Shaping a minibinder for a helical patch on mitochondrial manganese superoxide dismutase

The chemical problem at this site is covering an exposed phenylalanine and isoleucine while accommodating the lysines, polar side chains and backbone groups around them. The target is mitochondrial manganese superoxide dismutase, and the binder is a 63-residue minibinder. Every structure here, and every gain, loss or tie in binding, is a computational estimate rather than a measurement.

Target sequence: MITAITRTALPRATLRTSLATMSTIRAKHTLPPLPYAYDALEPSISAEIMNLHHTKHHQTYVNGLNAAEESLQKASADGDFKTAISLQPALKFNGGGHINHSLFWKNLAPTGSAQVKVPTSGVFYDQVQADFGGFENLKKEMNAKTAAIQGSGWGWLGYNKATKKLEIVTTPNQDPLLSHVPIIGIDIWEHAFYLQYKNVKPDYLNAIWNVINYEEAESRLKAAQ

Starting binder: QELFSDDYSPEDLDAIMMLLMDLKKNFPDNEELREIMEEFAEFYRRKVGDDNELFQEFEALLY

Predicted starting complex, target first:
């Protein structure tokens, strides 16, 4: 009676589970270090915001992504299809959060550094002239579209590979930018500005352009072309 | 709760579609997975339509 149950399919299921687990193991994600000190963006973005935003908010997305990926690996190996499907929102939210913030730190640079000087030549400069008529128009249009986001999200300057143009695109929540190559991202979640600017999003949006890393923007655009 | 939410964007549905295709590779004869994939196909056609190369690949795995 018991012997028939103990002999069925278990070796194949065990082998398949082991192979699937081995084939899908990936290293944990880690919080990337800031390329500058936590106070380097003062007065545009306070050291208090930078410390909390990086060490708490971004780290939380990293932890959530690692947990969701571990759960997905187990569910997939076990043939738990409904659990695997149910994990997709957490993967998107935490994965998008990790991607977006990793891009964000790199497209900012210390106050008064060479990197924050508005370009007067180069591939990025030429493209901004062609697509927006200049940096003042770019800033105005991006700030307007970013301020108009309902709820939490991101404003992006993105490169459209099909049209070969820079375009302003927004993403809700922590959705990663998939339609365009990201060139400059601006976080409009309250954790990005509220401790310093409270409910005055326009003051934050005006200030952040003082710490945009235009060298990173040039590099990202060249890589996308 | 429904397995596939009306709150999913087209991009969310594409991610689920790719997950199901990967699971099908590892569980090609699983009846529960086939039923889930059929339910997804019906949901996807209703929400996005069927004029999409990725979705046509997905449906080919059901037949």
């Amino acid at each position: 009676m018991i012997t028939a149950i103990t002999r069925t399919a278990l070796p194949r299921a065990t082998l398949r589970t082991s192979l699937a687990t081995m084939s899908t193991i990936r290293a944990k994600h880690t919080l990337p270090p800031l390329p500058y000190a936590y106070d380097a963006l003062e007065p545009s973005i306070s050291a208090e915001i930078m410390n909390l935003h990086h060490t708490k908010h971004h780290q939380t997305y990293v932890n959530g992504l690692n947990a969701a990926e571990e759960s997905l690996q187990k569910a997939s190996a076990d043939g738990d299809f409904k659990t695997a499907i149910s994990l997709q929102p957490a993967l998107k939210f935490n994965g998008g959060g990790h991607i977006n913030h990793s891009l964000f730190w790199k497209n900012l640079a210390p106050t008064g550094s060479a990197q924050v000087k508005v370009p007067t030549s180069g591939v990025f400069y030429d493209q901004v002239q062609a697509d927006f008529g200049g940096f003042e128009n770019l800033k105005k249009e991006m700030n307007a579209k970013t301020a108009a986001i309902q709820g939490s999200g991101w404003g992006w300057l993105g490169y459209n590979k099909a049209t070969k143009k820079l375009e302003i695109v927004t993403t809700p929540n922590q959705d990663p930018l998939l339609s365009h190559v990201p060139i400059i991202g601006i976080d409009i979640w309250e954790h990005a500005f509220y401790l310093q600017y409270k409910n005055v999003k326009p003051d934050y949006l005006n200030a952040i352009w003082n710490v945009i890393n235009y060298e990173e923007a040039e590099s990202r655009l060249k890589a996308a072309q | 709760q429904e397995l596939f939410s009306d709150d999913y964007s087209p991009e969310d549905l594409d991610a689920i579609m790719m997950l199901l295709m990967d699971l099908k590779k590892n569980f090609p004869d699983n009846e529960e997975l086939r039923e889930i994939m059929e339910e997804f196909a019906e949901f996807y056609r209703r929400k996005v339509g069927d004029d999409n190369e990725l979705f046509q690949e997905f449906e080919a795995l059901l037949y």

At the start, binder Leu3, Phe4, Ile16, Leu19 and Leu20 gather around target Ile85. Binder Leu23, Phe27, Asn30, Glu32, Leu33 and Ile36 surround target Phe81, and binder Asp12 forms a salt bridge with target Lys92. Each design is made from the running best, initially this starting binder, and compared with it. All mutations are in the binder.

1. The first design combines L23N, F27Y and E42A. Binder Leu23, in helix 1, rests against target Ser76 and Phe81, loop residue Phe27 meets target Gly79 and Phe81, and Glu42 in helix 2 has no lasting contact. The thing to know about this set is that it weakens the predicted interaction. The binder shifts, and its Tyr27 hydrogen-bonds to the backbone of target Ser76, Ala77 and Gly79, but its Asn23 loses Ser76 and its Glu32 leaves Phe81. Putting an amide in place of a nonpolar leucine may cost more than the new bonds return, though the mutations are not separated.

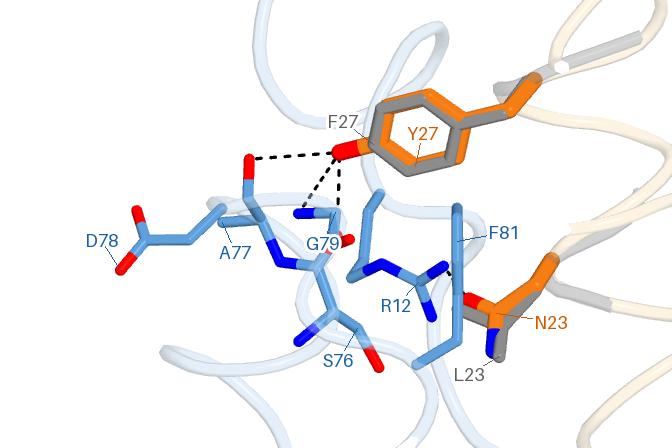
F27Y and L23N near target Ser76, Ala77, Gly79 and Phe81, with old side chains in gray, new ones in orange and target residues in blue. Here and below, any dashes link polar atoms that lie close in one sampled model; the text counts only contacts that most of the models share.

2. L33E replaces a helix 2 leucine that lies against target Phe81. The predicted verdict is strongly affinity-reducing. No reliable bound arrangement emerges, so there are no new contacts to read. A likely reason is that a carboxylate must shed water to sit against the phenyl ring and gets little in return.

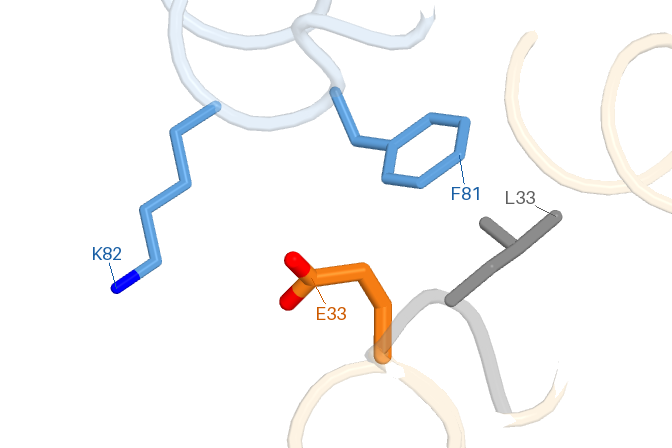
L33E overlaid on the earlier pose, beside target Phe81 and Lys82.

3. Next come L19Q, F27W and L33A. Binder Leu19, in helix 1, touches target Ala84, Ile85 and Gln88, while binder Phe27 and Leu33 share target Phe81. Should these mutations be adopted, the target is expected to be held far more weakly. The binder cannot be placed with confidence. Added polarity near Ile85, a bulkier loop ring and lost cover on Phe81 could each contribute.

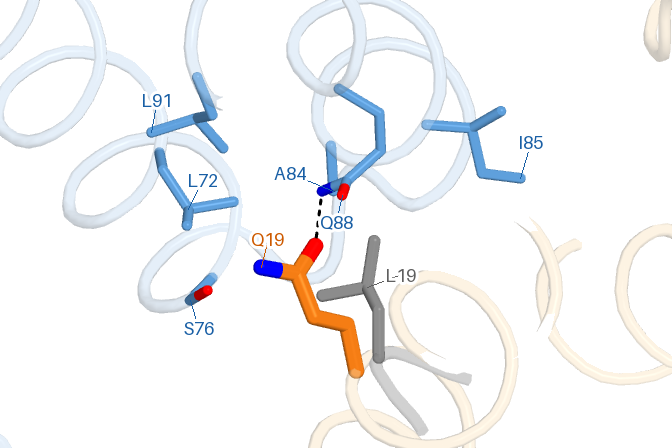
L19Q with target Ala84, Ile85, Gln88 and their neighbors.

4. This design carries L23F, F27H and Y63Q. Binder Leu23 and Phe27 both lean on target Phe81, whereas the terminal Tyr63 makes no sustained contact. The point to take from this trio is that it leaves the modelled interaction about where it was, so the start remains the running best. Binder Phe23 keeps target Ser76 and Phe81 and adds Ala84, binder His27 touches only Phe81, and binder Glu32 loses its contact. Gains and losses may simply cancel.

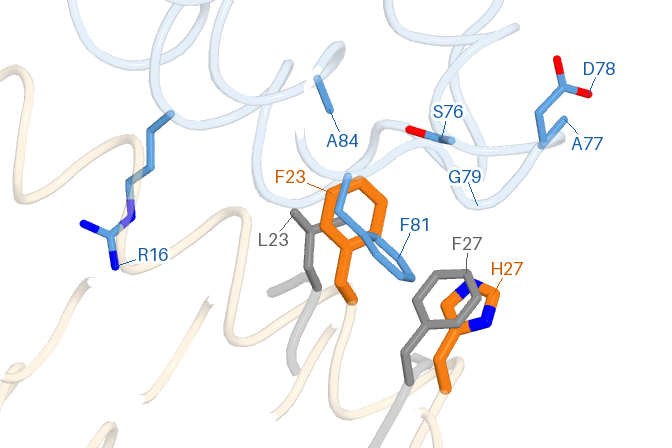
L23F and F27H beside target Ser76, Gly79, Phe81 and Ala84.

5. F27T alone swaps the loop ring that touches target Gly79 and Phe81 for a small, branched side chain. In the prediction, this one counts as affinity-reducing. Binder Thr27 only grazes Phe81 and no longer meets Gly79, which suggests that threonine is too short to span the gap.

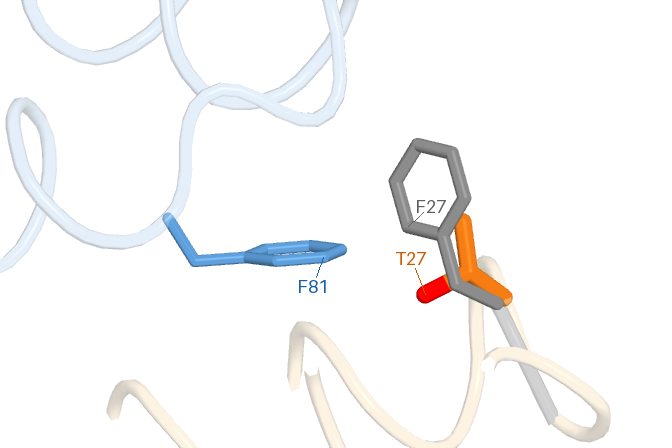
F27T next to target Phe81, with the old binder overlaid on the new pose.

6. F27H alone puts an imidazole in place of that same phenyl ring, which sits against target Gly79 and Phe81. With it adopted, the target is predicted to be held more tightly, and this becomes the running best. The binder repositions, and its His27 keeps contact with Phe81 while hydrogen-bonding to the backbone of target Ser76. A ring with a polar group seems to suit this helix end, where backbone groups can lack partners. In hindsight, the other mutations in design 4 probably offset this benefit.

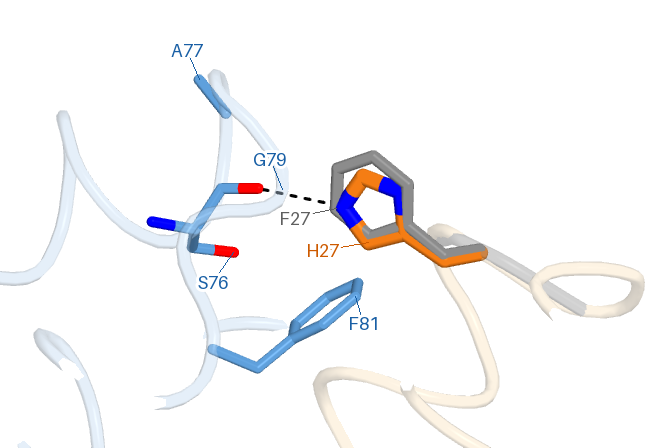
F27H with target Ser76, Ala77, Gly79 and Phe81.

7. A15S adds a hydroxyl to a helix 1 alanine that just brushes target Gln88. What matters about A15S is that it leaves predicted binding essentially unchanged, and it is not carried forward. The pose moves, but binder Ser15 is still only in marginal contact with Gln88. The position is probably too peripheral for such a small change to register.

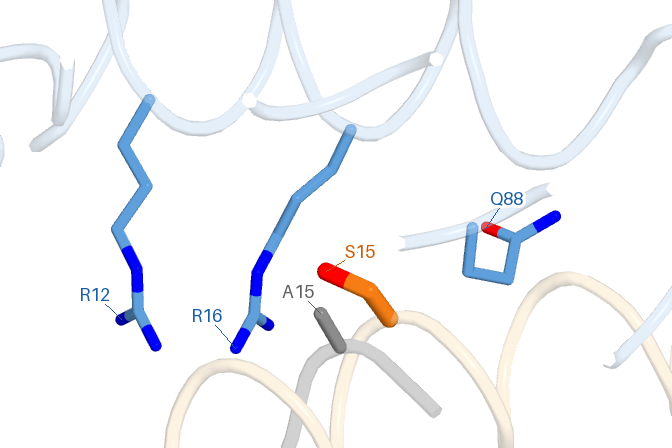
A15S with target Gln88, Arg12 and Arg16.

8. H27Y, F43H and Y63Q come together. Binder His27 bonds to the backbone of target Ser76 and touches Phe81, while neither binder Phe43, in helix 2, nor Tyr63 engages the target steadily. The computed verdict is affinity-enhancing, and all three mutations enter the running best. In a shifted pose, binder Tyr27 hydrogen-bonds to the backbone of target Ser76, Ala77 and Gly79 and lies against Gly79 and Phe81. Tyrosine's longer reach is a plausible explanation, but its two companions may contribute indirectly. The same bonds appear in design 1, so they do not guarantee a gain.

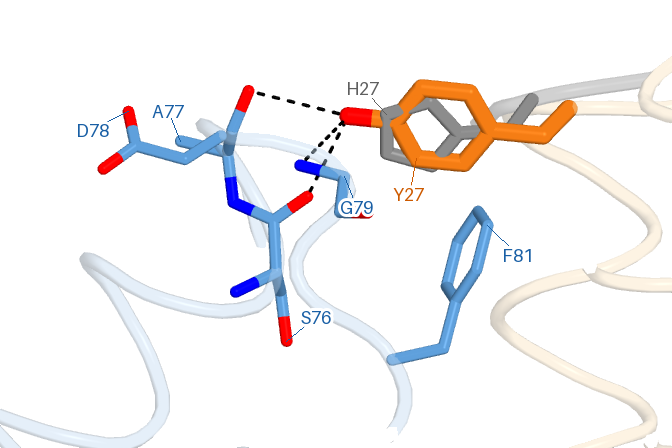
H27Y beside target Ser76, Ala77, Asp78, Gly79 and Phe81.

9. D12E lengthens the helix 1 aspartate paired with target Lys92, while N30Q and E32R alter a loop residue and a helix 2 residue that both touch target Phe81. Should this set be adopted, the modelled hold on the target becomes much weaker. There is no trustworthy pose to inspect. Reversing a charge near target Lys82 could be repulsive, and the longer side chains may fit poorly, but the blame cannot be assigned.

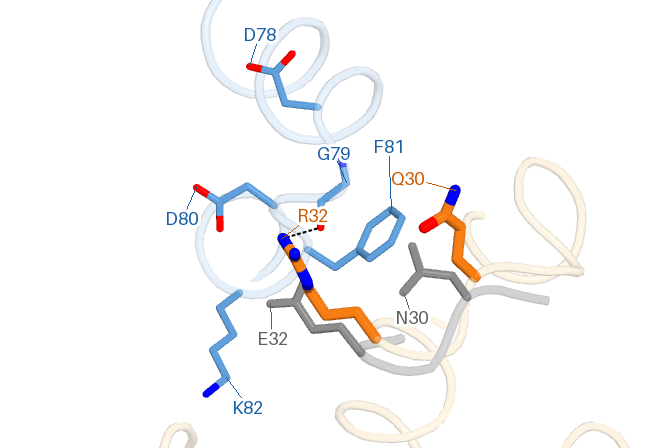
E32R and N30Q near target Asp80, Phe81 and Lys82.

10. Here the mutations are A15V, L23Q and N30Y. Binder Ala15 now has no regular contact, Leu23 meets target Ser76 and Phe81, and Asn30 also touches Phe81. The thing to know is that together they sharply weaken the predicted interaction, leaving the binding mode unresolved. A polar amide at position 23 echoes design 1, although a large ring at 30 or a less helix-friendly valine at 15 could also be responsible.

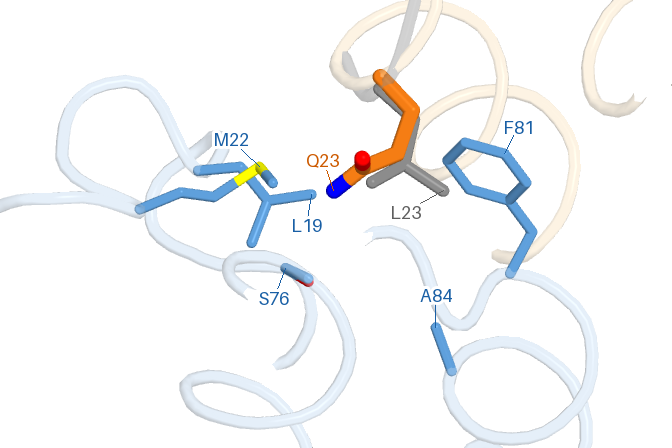
L23Q overlaid on the earlier pose, near target Ser76, Phe81 and Ala84.

11. M18I, L19P and Y27R change a helix 1 methionine with no stable contact, the leucine on target Ala84, Ile85 and Gln88, and the tyrosine bonded to the target backbone. The prediction marks the combination as severely affinity-reducing. No convincing complex forms in the model. Proline is a natural suspect because it lacks the backbone NH that a helix relies on, but losing the ring at 27 may matter too.

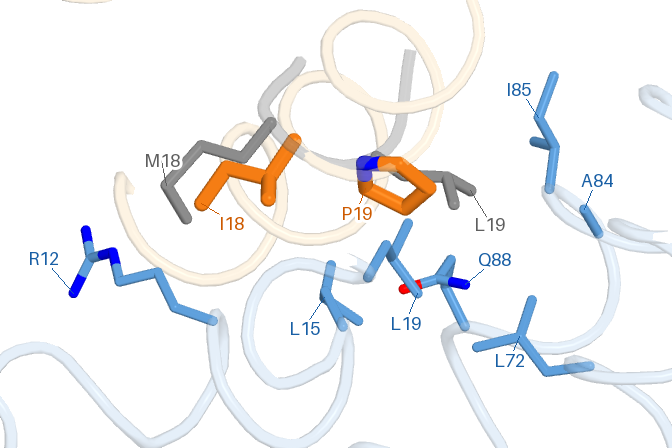
L19P and M18I overlaid on the earlier pose, with target Leu72, Ala84, Ile85 and Gln88.

12. N30W by itself replaces the small loop asparagine beside target Phe81 with an indole. If it is adopted, the target is expected to be held far more loosely. The binder's placement becomes uncertain, so contacts cannot explain the loss. Tryptophan may be too large here, or the loop may need a backbone conformation that asparagine adopts more easily.

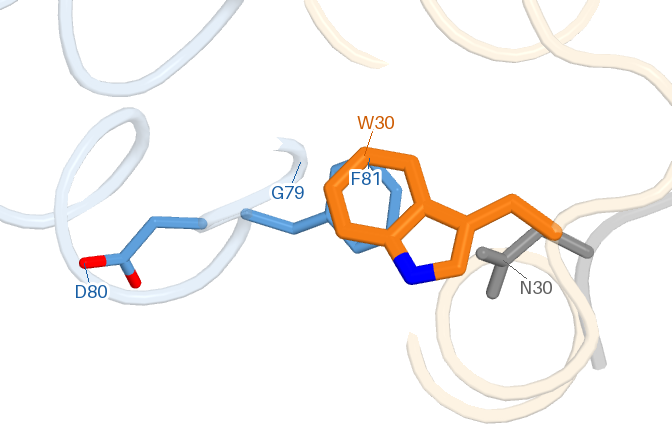
N30W overlaid on the earlier pose, by target Gly79, Asp80 and Phe81.

13. This design makes Y8L, L19F and L23I. Binder Tyr8, in a loop, skims target Ile85 and Pro89, while binder Leu19 and Leu23 help cover target Ile85 and Phe81, respectively. The main point is that these mutations greatly weaken the computed interaction. No dependable pose results, even though every replacement is hydrophobic. Shape presumably counts, since phenylalanine is bulkier than leucine and isoleucine branches closer to the backbone.

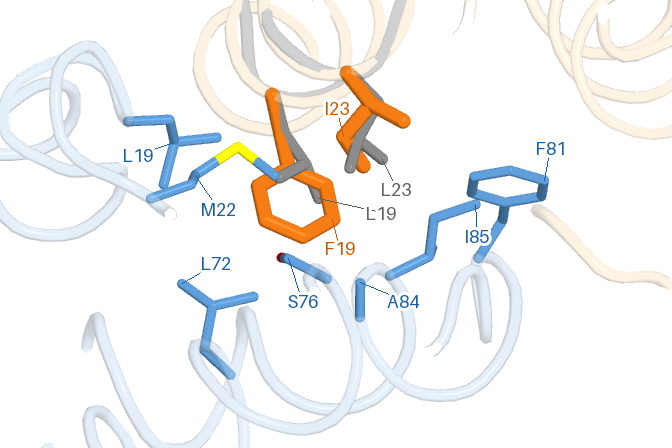
L19F and L23I overlaid on the earlier pose, facing target Ser76, Phe81, Ala84 and Ile85.

14. F4M changes only the phenylalanine near the binder's N-terminus that rests on target Ile85. Its predicted label is strongly affinity-reducing, and the bound geometry is no longer well defined. A flexible methionine probably cannot reproduce the broad, rigid face that the ring offers the isoleucine.

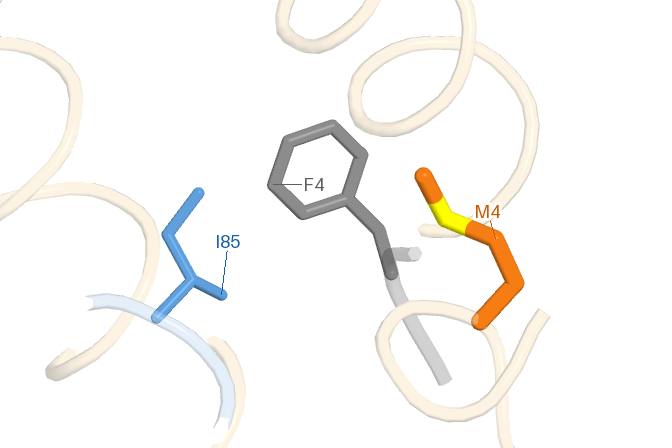
F4M beside target Ile85.

15. L3F, S9F and D22E are tested together. In the binder's opening loop, Leu3 contacts target Lys82 and Ile85 and Ser9 lightly touches target Lys92, while Asp22 in helix 1 has no consistent partner. Should these be adopted, the target is predicted to be held much more weakly. Binder Phe3 keeps the leucine's partners, Phe9 has no steady contact, and Glu22 grazes target Ala20 and Ser23. Binder Ile36 also regains a contact with target Lys82. These modest changes do not explain so large a drop.

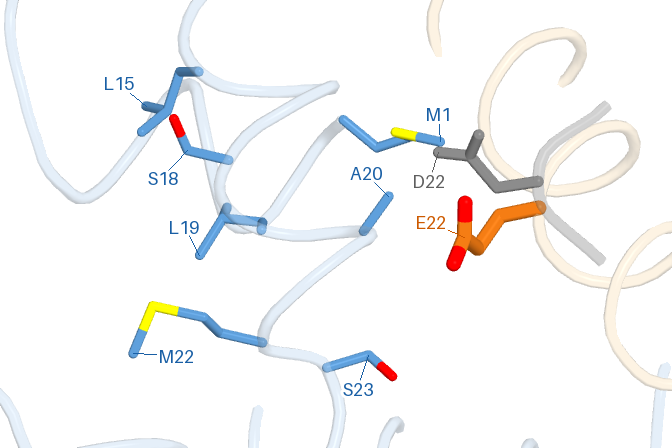
D22E near target Leu19, Ala20, Met22 and Ser23.

16. S9D, L23M and I36M alter the serine at the edge of target Lys92, the leucine on target Ser76 and Phe81, and a helix 2 isoleucine on Phe81. The thing to know about this group is that it weakens the modelled interaction by a wide margin. The binder has no credible docked position. Two flexible methionines might loosen the pocket around Phe81, though an effect of the new aspartate cannot be excluded.

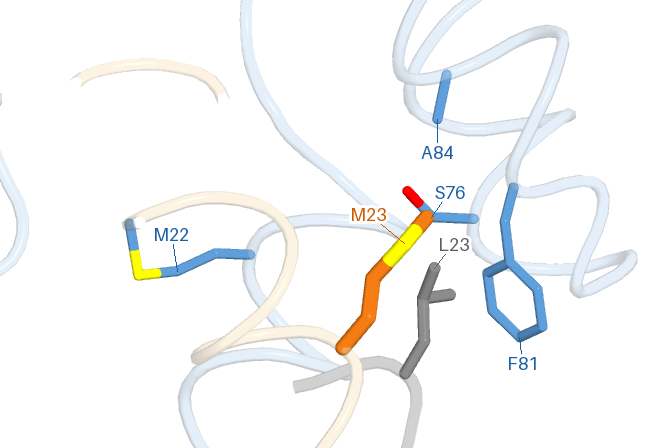
L23M with target Met22, Ser76, Phe81 and Ala84.

The overall best is design 8, which differs from the start by F27Y, F43H and Y63Q. It is predicted to bind better than the starting binder, and its interface is modelled with confidence.

Final binder: QELFSDDYSPEDLDAIMMLLMDLKKNYPDNEELREIMEEFAEHYRRKVGDDNELFQEFEALLQ

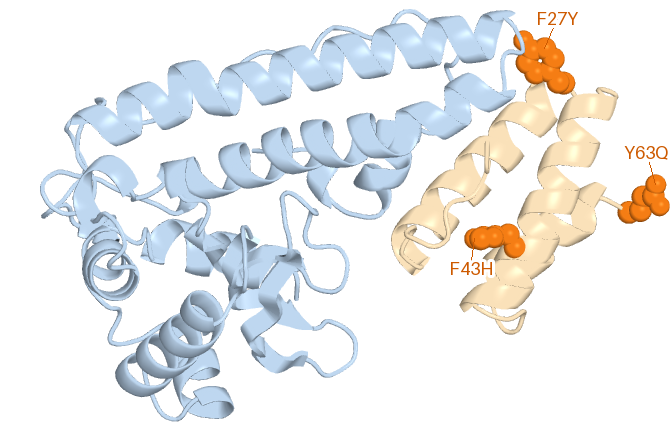
The whole final complex, with the target in pale blue, the binder in pale orange and side chains that differ from the start as orange spheres.

For this target, the predictions favor close, largely nonpolar packing around Ile85 and Phe81. Target Ile85 is covered by binder Leu3, Phe4, Ile16, Leu19 and Leu20, and target Phe81 by binder Leu23, Tyr27, Asn30, Glu32, Leu33 and Ile36. Single mutations support keeping the aromatic ring at 4, the compact asparagine at 30 and the nonpolar leucine at 33. The case for leucine at 3, 19 and 23 and isoleucine at 36 rests on combined mutations, and positions 16 and 20 are untested. At the rim, binder Asp12 pairs with target Lys92 and binder Glu11 touches target Leu178, though neither contribution is isolated.

At binder position 27, the predictions favor a ring that can also hydrogen-bond to the target backbone near Ser76: histidine helps on its own, and tyrosine features in the best combination. They disfavor a short threonine there, a negative charge at 33, tryptophan at 30 and methionine at 4. With less certainty, they also argue against polar amides at 19 and 23, proline in helix 1, and assuming that one hydrophobic side chain can stand in for another.